Q: The target is a type VII toxin-antitoxin system HepT family RNase toxin from Gammaproteobacteria.

Target sequence: MILAEKLESLRKCVRRLEEKRAASIAELRADQDRQDILTLNLTRAVQLCVDMATHMLTTTEEPAPATMGEAFDGLAHLGLIDSTLQTQLKAAVGFRNVAIHNYQ

Starting minibinder: KKKKKKKLMKKFKKLLTKLLSNLTKEFEEFKKLDDDDDDDDDDDDDKRLAAFFKLLTKQYELLSEIIDLLEEILEEEEEEEEEEE

A model of the two together, with the target as the first chain:
């Protein structure tokens, strides 16, 4: 079932977060690979949560969102988030996408 | 049966909203760092890392709760499918 697959992927992301958690900011600064792994898995985990929410709240298969911004638009349409949070999230994701690409 | 699933979905909605709200708080903290532009040597990197560290802690705790909740929701869906057969 597609939800069970997404949940398993979410578990893997969270396990990676736990494995790579730093005890201090100094550990994060010293290890760029750790920062990259944490950033990737946090971003993926959030996207999986949004995907699963969208799937559970629709009764028909709608086209999958191509971007996180589109996923947030869907959540707002479904009434899960208000338009203020939708706007803030789209701004935050746009900035994070630039930061992520610059460090890859 | 349906009331239990509805309660679980309502809890999931609350946790997801909080997870997403934490992202916007991180963005706002990052914007405050941009207001101190031109002063962006090691100090700005430390402030970015501190915000990231704080976000990781909050999101990890929320994600762990969300996983437990989603497991419960999936168990309810499996029981519904078996009863229909």

A: All structures and binding effects here are computed predictions, not measurements.

Q: Round 1 gives the binder asparagine in place of Glu28, leucine for Gln59 and arginine for Tyr60. Gln59 touches target Leu42, and Tyr60 rests on target Val14, Glu18 and Arg21. What happens?

A: Predicted binding is greatly reduced, and no reliable bound structure emerges. Losing the aromatic ring may matter, but the mutations cannot be separated. The start remains the parent.

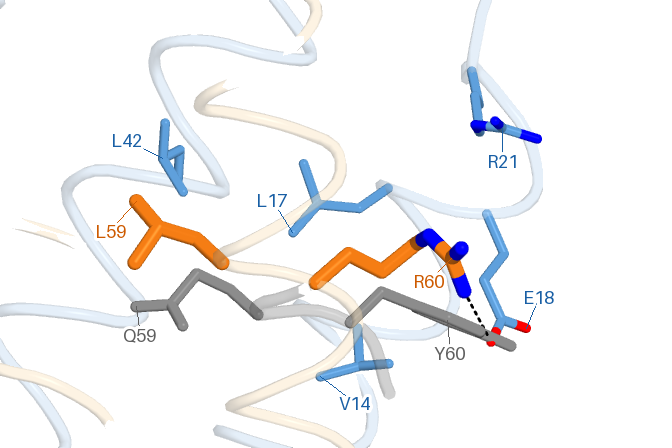
Arg60 and Leu59 near target Val14, Glu18, Arg21 and Leu42, with old side chains gray, new ones orange and target residues blue. Only one of the repeated predictions is pictured each time, with dashes for its possible hydrogen bonds; the text goes by what most predictions agree on, which may be fewer bonds.

Q: Round 2 changes the first helix: tyrosine in place of Lys13, and arginines for Thr17 and Ser21. Lys13 contacts target Leu80, while Thr17 grazes Leu80 and Leu85, and Ser21 only Leu85.

A: Predicted binding is improved, making this the parent. Tyr13 covers target Ala53, Leu57 and Leu80, Arg17 hydrogen-bonds to the Leu80 backbone, and Arg21 lies against Leu85. Together, the larger side chains probably bury more nonpolar surface.

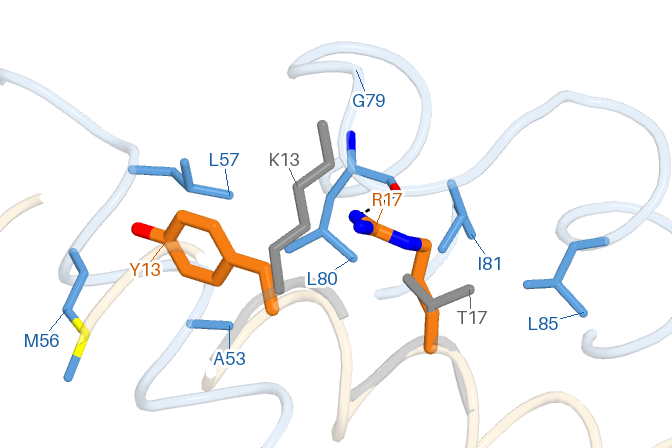
Tyr13 and Arg17 beside target Ala53, Leu57 and Leu80.

Q: Round 3 has glutamate in place of Leu23, glutamate for Asp46 and lysine for Gln59. The originals meet target Val46, Arg29 and Leu42, respectively.

A: The predicted effect is negative. Those contacts persist and Glu23 gains a salt bridge to target Arg96, but Tyr13 slips off Leu57 and Leu80. Lysine's charge may sit poorly against Leu42.

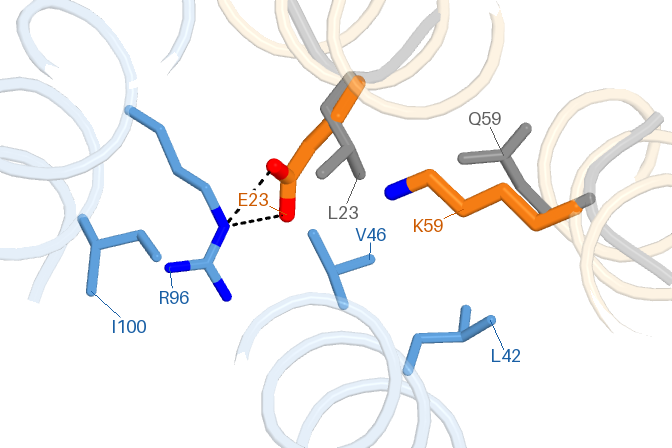
Glu23 and Lys59 near target Leu42, Val46 and Arg96.

Q: Round 4 pairs glutamate in place of Leu23 with lysine for Met9, which touches target Met56, and valine for Thr24, which touches Gln88 and Leu89.

A: Predicted binding is essentially unchanged, so the parent stays. All three keep their partners, and Glu23 again pairs with target Arg96, perhaps only offsetting the cost of a charge beside Val46.

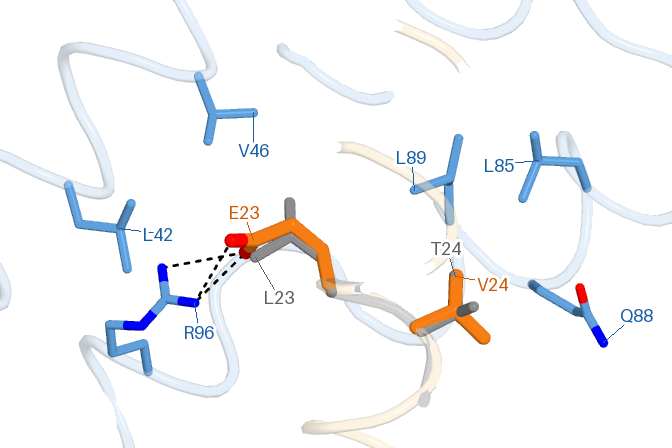
Val24 and Glu23 with target Val46, Gln88, Leu89 and Arg96.

Q: Round 5 repeats lysine for Met9 and valine for Thr24, with serine in place of Lys1, which has no lasting target contact.

A: This is superior by the score and becomes the parent. The contacts stay the same and offer no clear explanation. Valine plausibly suits target Leu89, but comparison with round 4 suggests Ser1 or keeping Leu23 also matters.

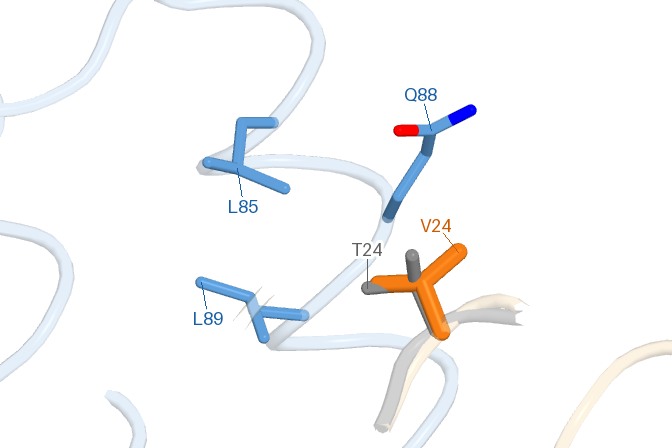
Val24 beside target Leu85, Gln88 and Leu89.

Q: Round 6 brings leucine in place of Glu28, threonine for Leu56 and isoleucine for Glu77. Only Leu56 has a firm contact, with target Leu38.

A: These are expected to hurt badly. The binder shifts, Leu28 meets target Gln88, and Thr56 loses hold of Leu38. Small, polar threonine probably leaves that hydrophobic site underfilled.

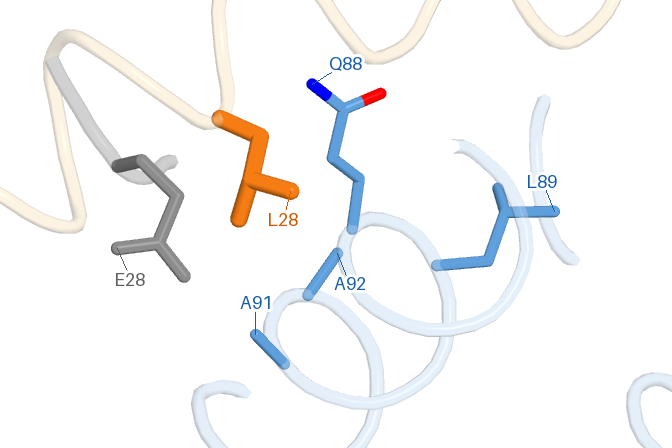
Leu28 near target Gln88, Leu89 and Ala92.

Q: Round 7 uses leucine in place of Glu26, tyrosine for Leu63, valine for Ile67 and tryptophan for Leu74. On the target, Glu26 pairs with Arg96, Leu63 touches Val14 and Ala45, Ile67 spans Leu7, Leu10, Arg11 and Val14, and Leu74 meets Ala4.

A: The result is far inferior by the score. Tyr63 hydrogen-bonds to the target backbone at Leu42 and Val46, and Trp74 reaches Met1 and Leu3, but Leu26 forfeits the salt bridge and Val67 loses Leu7 and Val14. The bulky rings may disturb the surrounding fit.

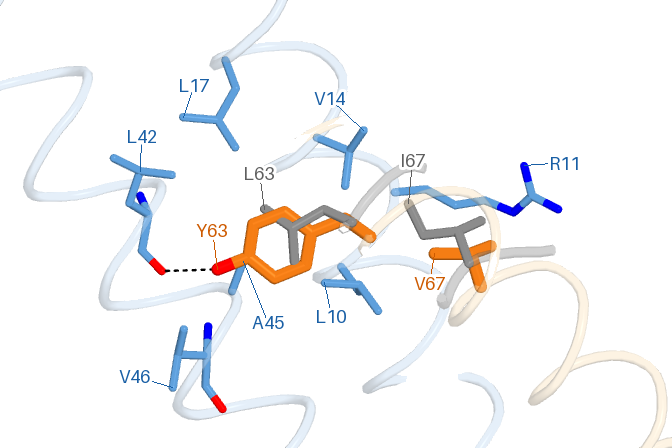
Tyr63 and Val67 among target Leu10, Val14, Leu42 and Ala45.

Q: Round 8 has tyrosine in place of Leu23, leucine for Arg48 and phenylalanine for Ile66. These currently contact target Val46, Tyr103 and Cys49, respectively.

A: Predicted binding is reduced. Tyr23 hydrogen-bonds to target Thr43 and Phe66 adds Leu10, but Leu48 touches nothing steadily. Binder Leu16 and Leu20 lose target Val50 and Phe72, suggesting the rings crowd the interface.

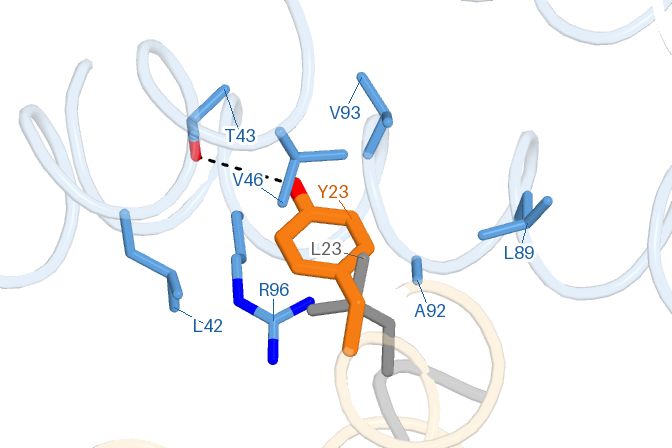
Tyr23 among target Leu42, Thr43, Val46 and Arg96.

Q: Round 9 puts isoleucine in place of Leu20, leucine for Asp34 and methionine for Glu71. Leu20 rests on target Phe72 and Leu89, Asp34 touches Phe95, and Glu71 forms a salt bridge with Arg11.

A: The predicted effect is strongly negative. The binder moves, taking Ile20 to target Cys49 and Ala53 and Leu34 to Leu28, while Met71 loses contact. Isoleucine's different branching or the missing salt bridge could be responsible.

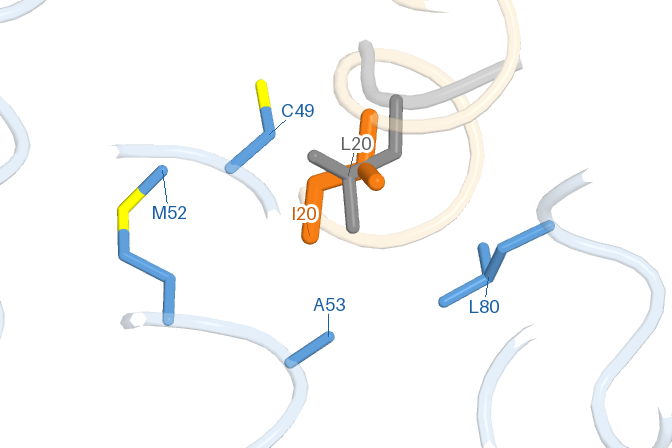
Ile20 near target Cys49 and Ala53.

Q: Round 10 changes the second helix: lysine in place of Asp44, glutamate for Asp46, asparagine for Thr57 and isoleucine for Glu77. Asp46 pairs with target Arg29, Glu77 brushes Leu3, and the others have no steady partner.

A: The set is expected to help and becomes the parent. Glu46 keeps the salt bridge, while Asn57 and Ile77 merely skim target Arg21 and Leu3. The contacts do not explain the gain.

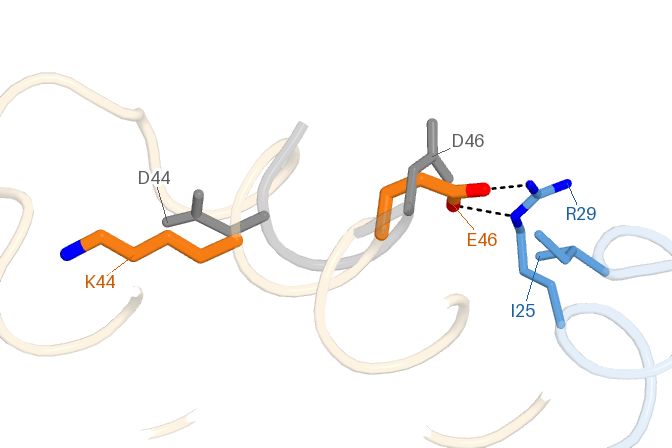
Glu46 and Lys44 with target Ile25 and Arg29.

Q: Round 11 tries glutamate in place of Leu23, alanine for Lys32 and valine for Ile67. Leu23 touches target Val46, Lys32 is free, and Ile67 covers Leu10, Arg11 and Val14.

A: The predicted effect is neutral, so the parent stays. Glu23 pairs with target Arg96, and Val67 retains only Leu10. Valine seems tolerable here, so it probably does not explain round 7 alone.

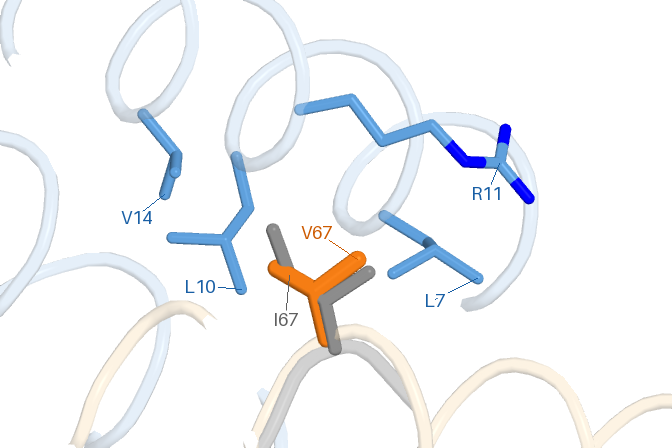
Val67 near target Leu10, Arg11 and Val14.

Q: Round 12 combines glutamate in place of Leu23 with valine for Leu74, which touches target Ala4, and lysine for Glu79, which has no partner.

A: Predicted binding is about the same, and nothing is carried forward. Val74 moves onto target Met1 and Leu3, suggesting this edge accepts a smaller side chain. Glu23's salt bridge returns without evident benefit.

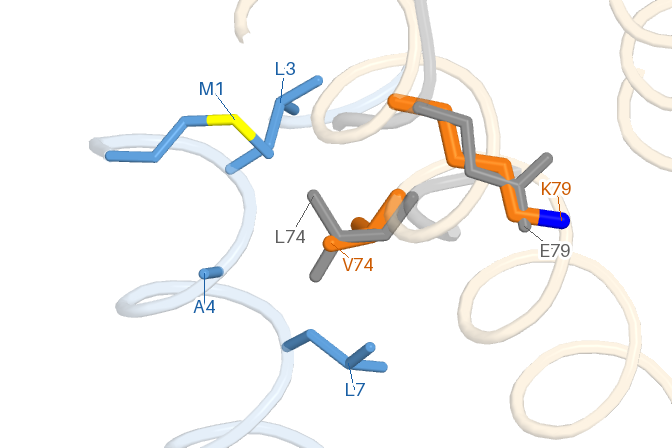
Val74 and Lys79 with target Met1, Leu3 and Ala4.

Q: Round 13 has leucine in place of Tyr13, glutamine for Glu26 and tyrosine for Phe30. Tyr13 covers target Ala53, Leu57 and Leu80, Glu26 now lacks a steady partner, and Phe30 grazes Arg96.

A: It is inferior by the score. Tyr30 gains target Phe95, but Leu13 misses Ala53 and Arg17 no longer lies against Leu80. Tyrosine's broad ring probably fills that patch better.

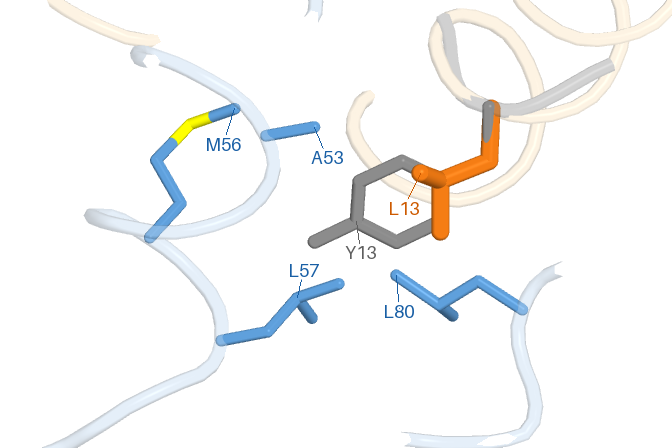
Leu13 beside target Ala53, Leu57 and Leu80.

Q: Round 14 brings alanine in place of Arg17, phenylalanine for Leu56 and histidine for Ile77. Arg17 hydrogen-bonds to target Leu80, Leu56 touches Leu38, and Ile77 brushes Leu3.

A: These are expected to hurt. Phe56 adds target Leu17 and Arg21, but binder Leu55 loses target Leu42, and His77 has no partner. Ala17 cannot supply the hydrogen bond, a plausible cost.

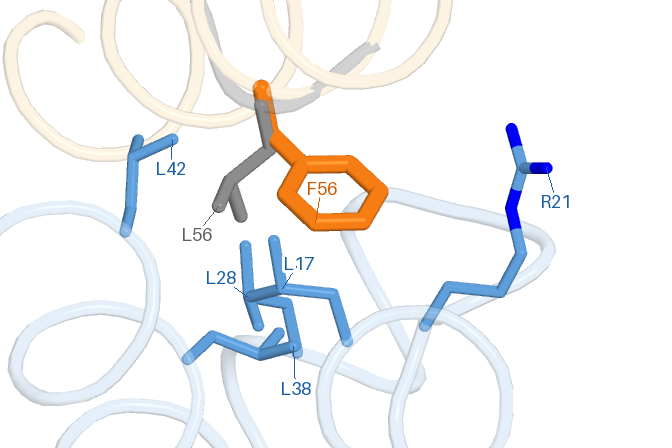
Phe56 among target Leu17, Arg21 and Leu38.

Q: Round 15 uses phenylalanine in place of Lys9, valine for Leu20 and threonine for Leu49. On the target, Lys9 meets Met56, Leu20 meets Phe72 and Leu89, and Leu49 meets Ile25, Leu28, Arg29 and Gln35.

A: Predicted binding is reduced despite new salt bridges to target Arg29. Phe9 keeps Met56, Val20 trades its partners for Leu75, and Thr49 loses Gln35. The shorter side chains probably fill their sites less well.

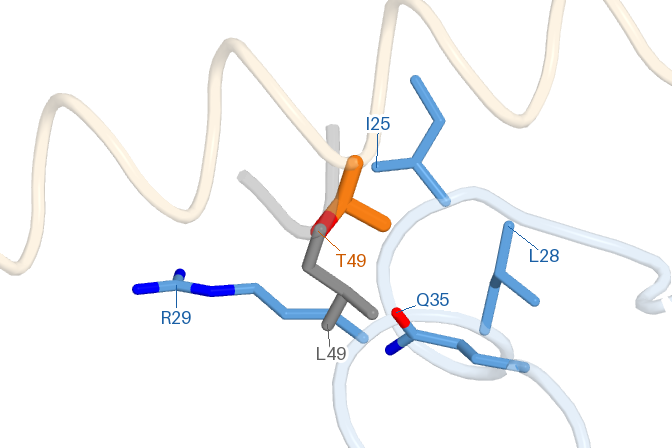
Thr49 beside target Ile25, Leu28, Arg29 and Gln35.

Q: Round 16 puts lysine in place of Leu20 and aspartate for Leu49, at those same sites, plus valine for Leu63, which contacts target Val14 and Ala45.

A: The predicted effect is severely negative, with no dependable binding arrangement. Burying charges in two largely hydrophobic sites is a likely cause.

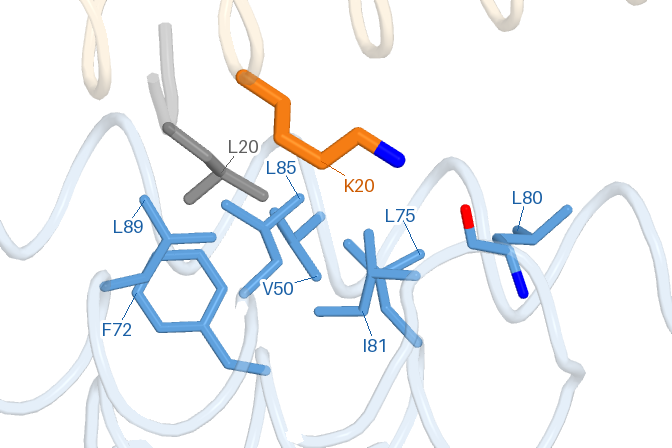
Lys20 with target Phe72, Leu75 and Leu89.

Q: Round 17 has methionine in place of Glu26, alanine for Phe30, and tyrosines for Phe27 and Phe53. Phe27 covers target Ala91, Ala92 and Phe95, and Phe53 covers Ala22 through Ile25 and Leu28. The other two make little contact.

A: Predicted binding is reduced. Tyr27 keeps its partners, while Tyr53 hydrogen-bonds to the target backbone from Ala22 to Ser24 but leaves Leu28. Those bonds may not repay the lost packing.

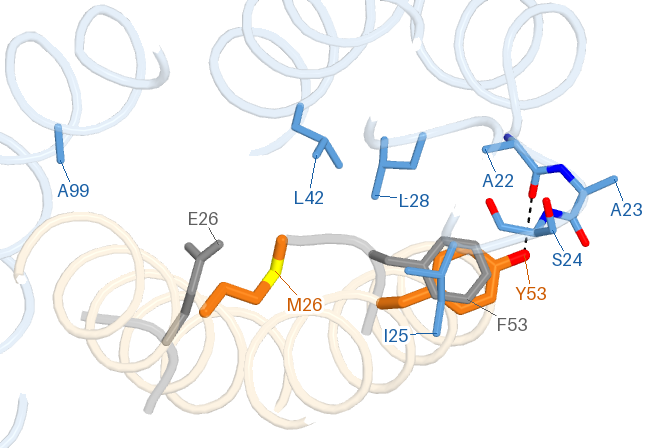
Tyr53 and Met26 with target Ala22, Ser24, Ile25 and Leu42.

Q: Which design is best overall?

A: The round 10 design, which also carries the mutations of rounds 2 and 5. Its predicted binding is greatly improved over the start, and its interface is confidently modelled.

Final sequence: SKKKKKKLKKKFYKLLRKLLRNLVKEFEEFKKLDDDDDDDDDDKDEKRLAAFFKLLNKQYELLSEIIDLLEEILEEIEEEEEEEE

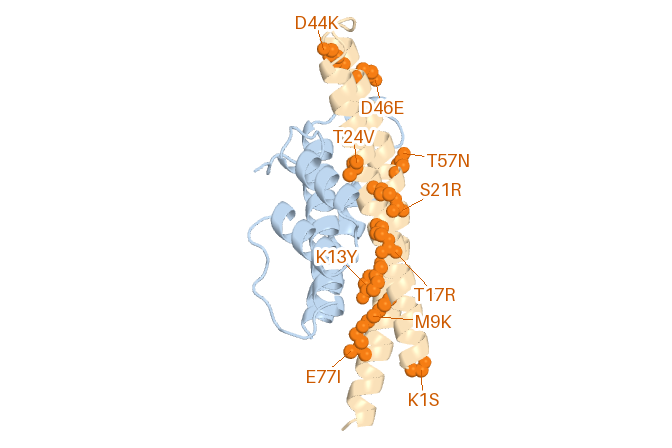
The final complex, with the target pale blue, the binder pale orange and side chains that differ from the start as orange spheres.

Q: What does this target want from a binder?

A: The predictions favor two helices with well-fitted hydrophobic faces, though mutations always come in groups, so individual preferences are inferred. The binder's first helix favors Tyr13 over target Ala53, Leu57 and Leu80, Arg17 at the Leu80 backbone, Leu20 against Phe72 and Leu89, and Phe27 on Phe95, with Arg21 and Val24 alongside.

The second helix favors Leu49 and Phe53 around target Ile25 and Leu28, Leu56 on Leu38, neutral Gln59 on Leu42, and Tyr60 and Leu63 by Val14. Binder Glu46 and Glu71 supply salt bridges to target Arg29 and Arg11.

The predictions argue against charged or reshaped side chains at binder positions 20 and 49, and against large rings at 23, 56, 63 and 66. Extra hydrogen bonds and salt bridges bring no dependable predicted gain when the existing packing suffers.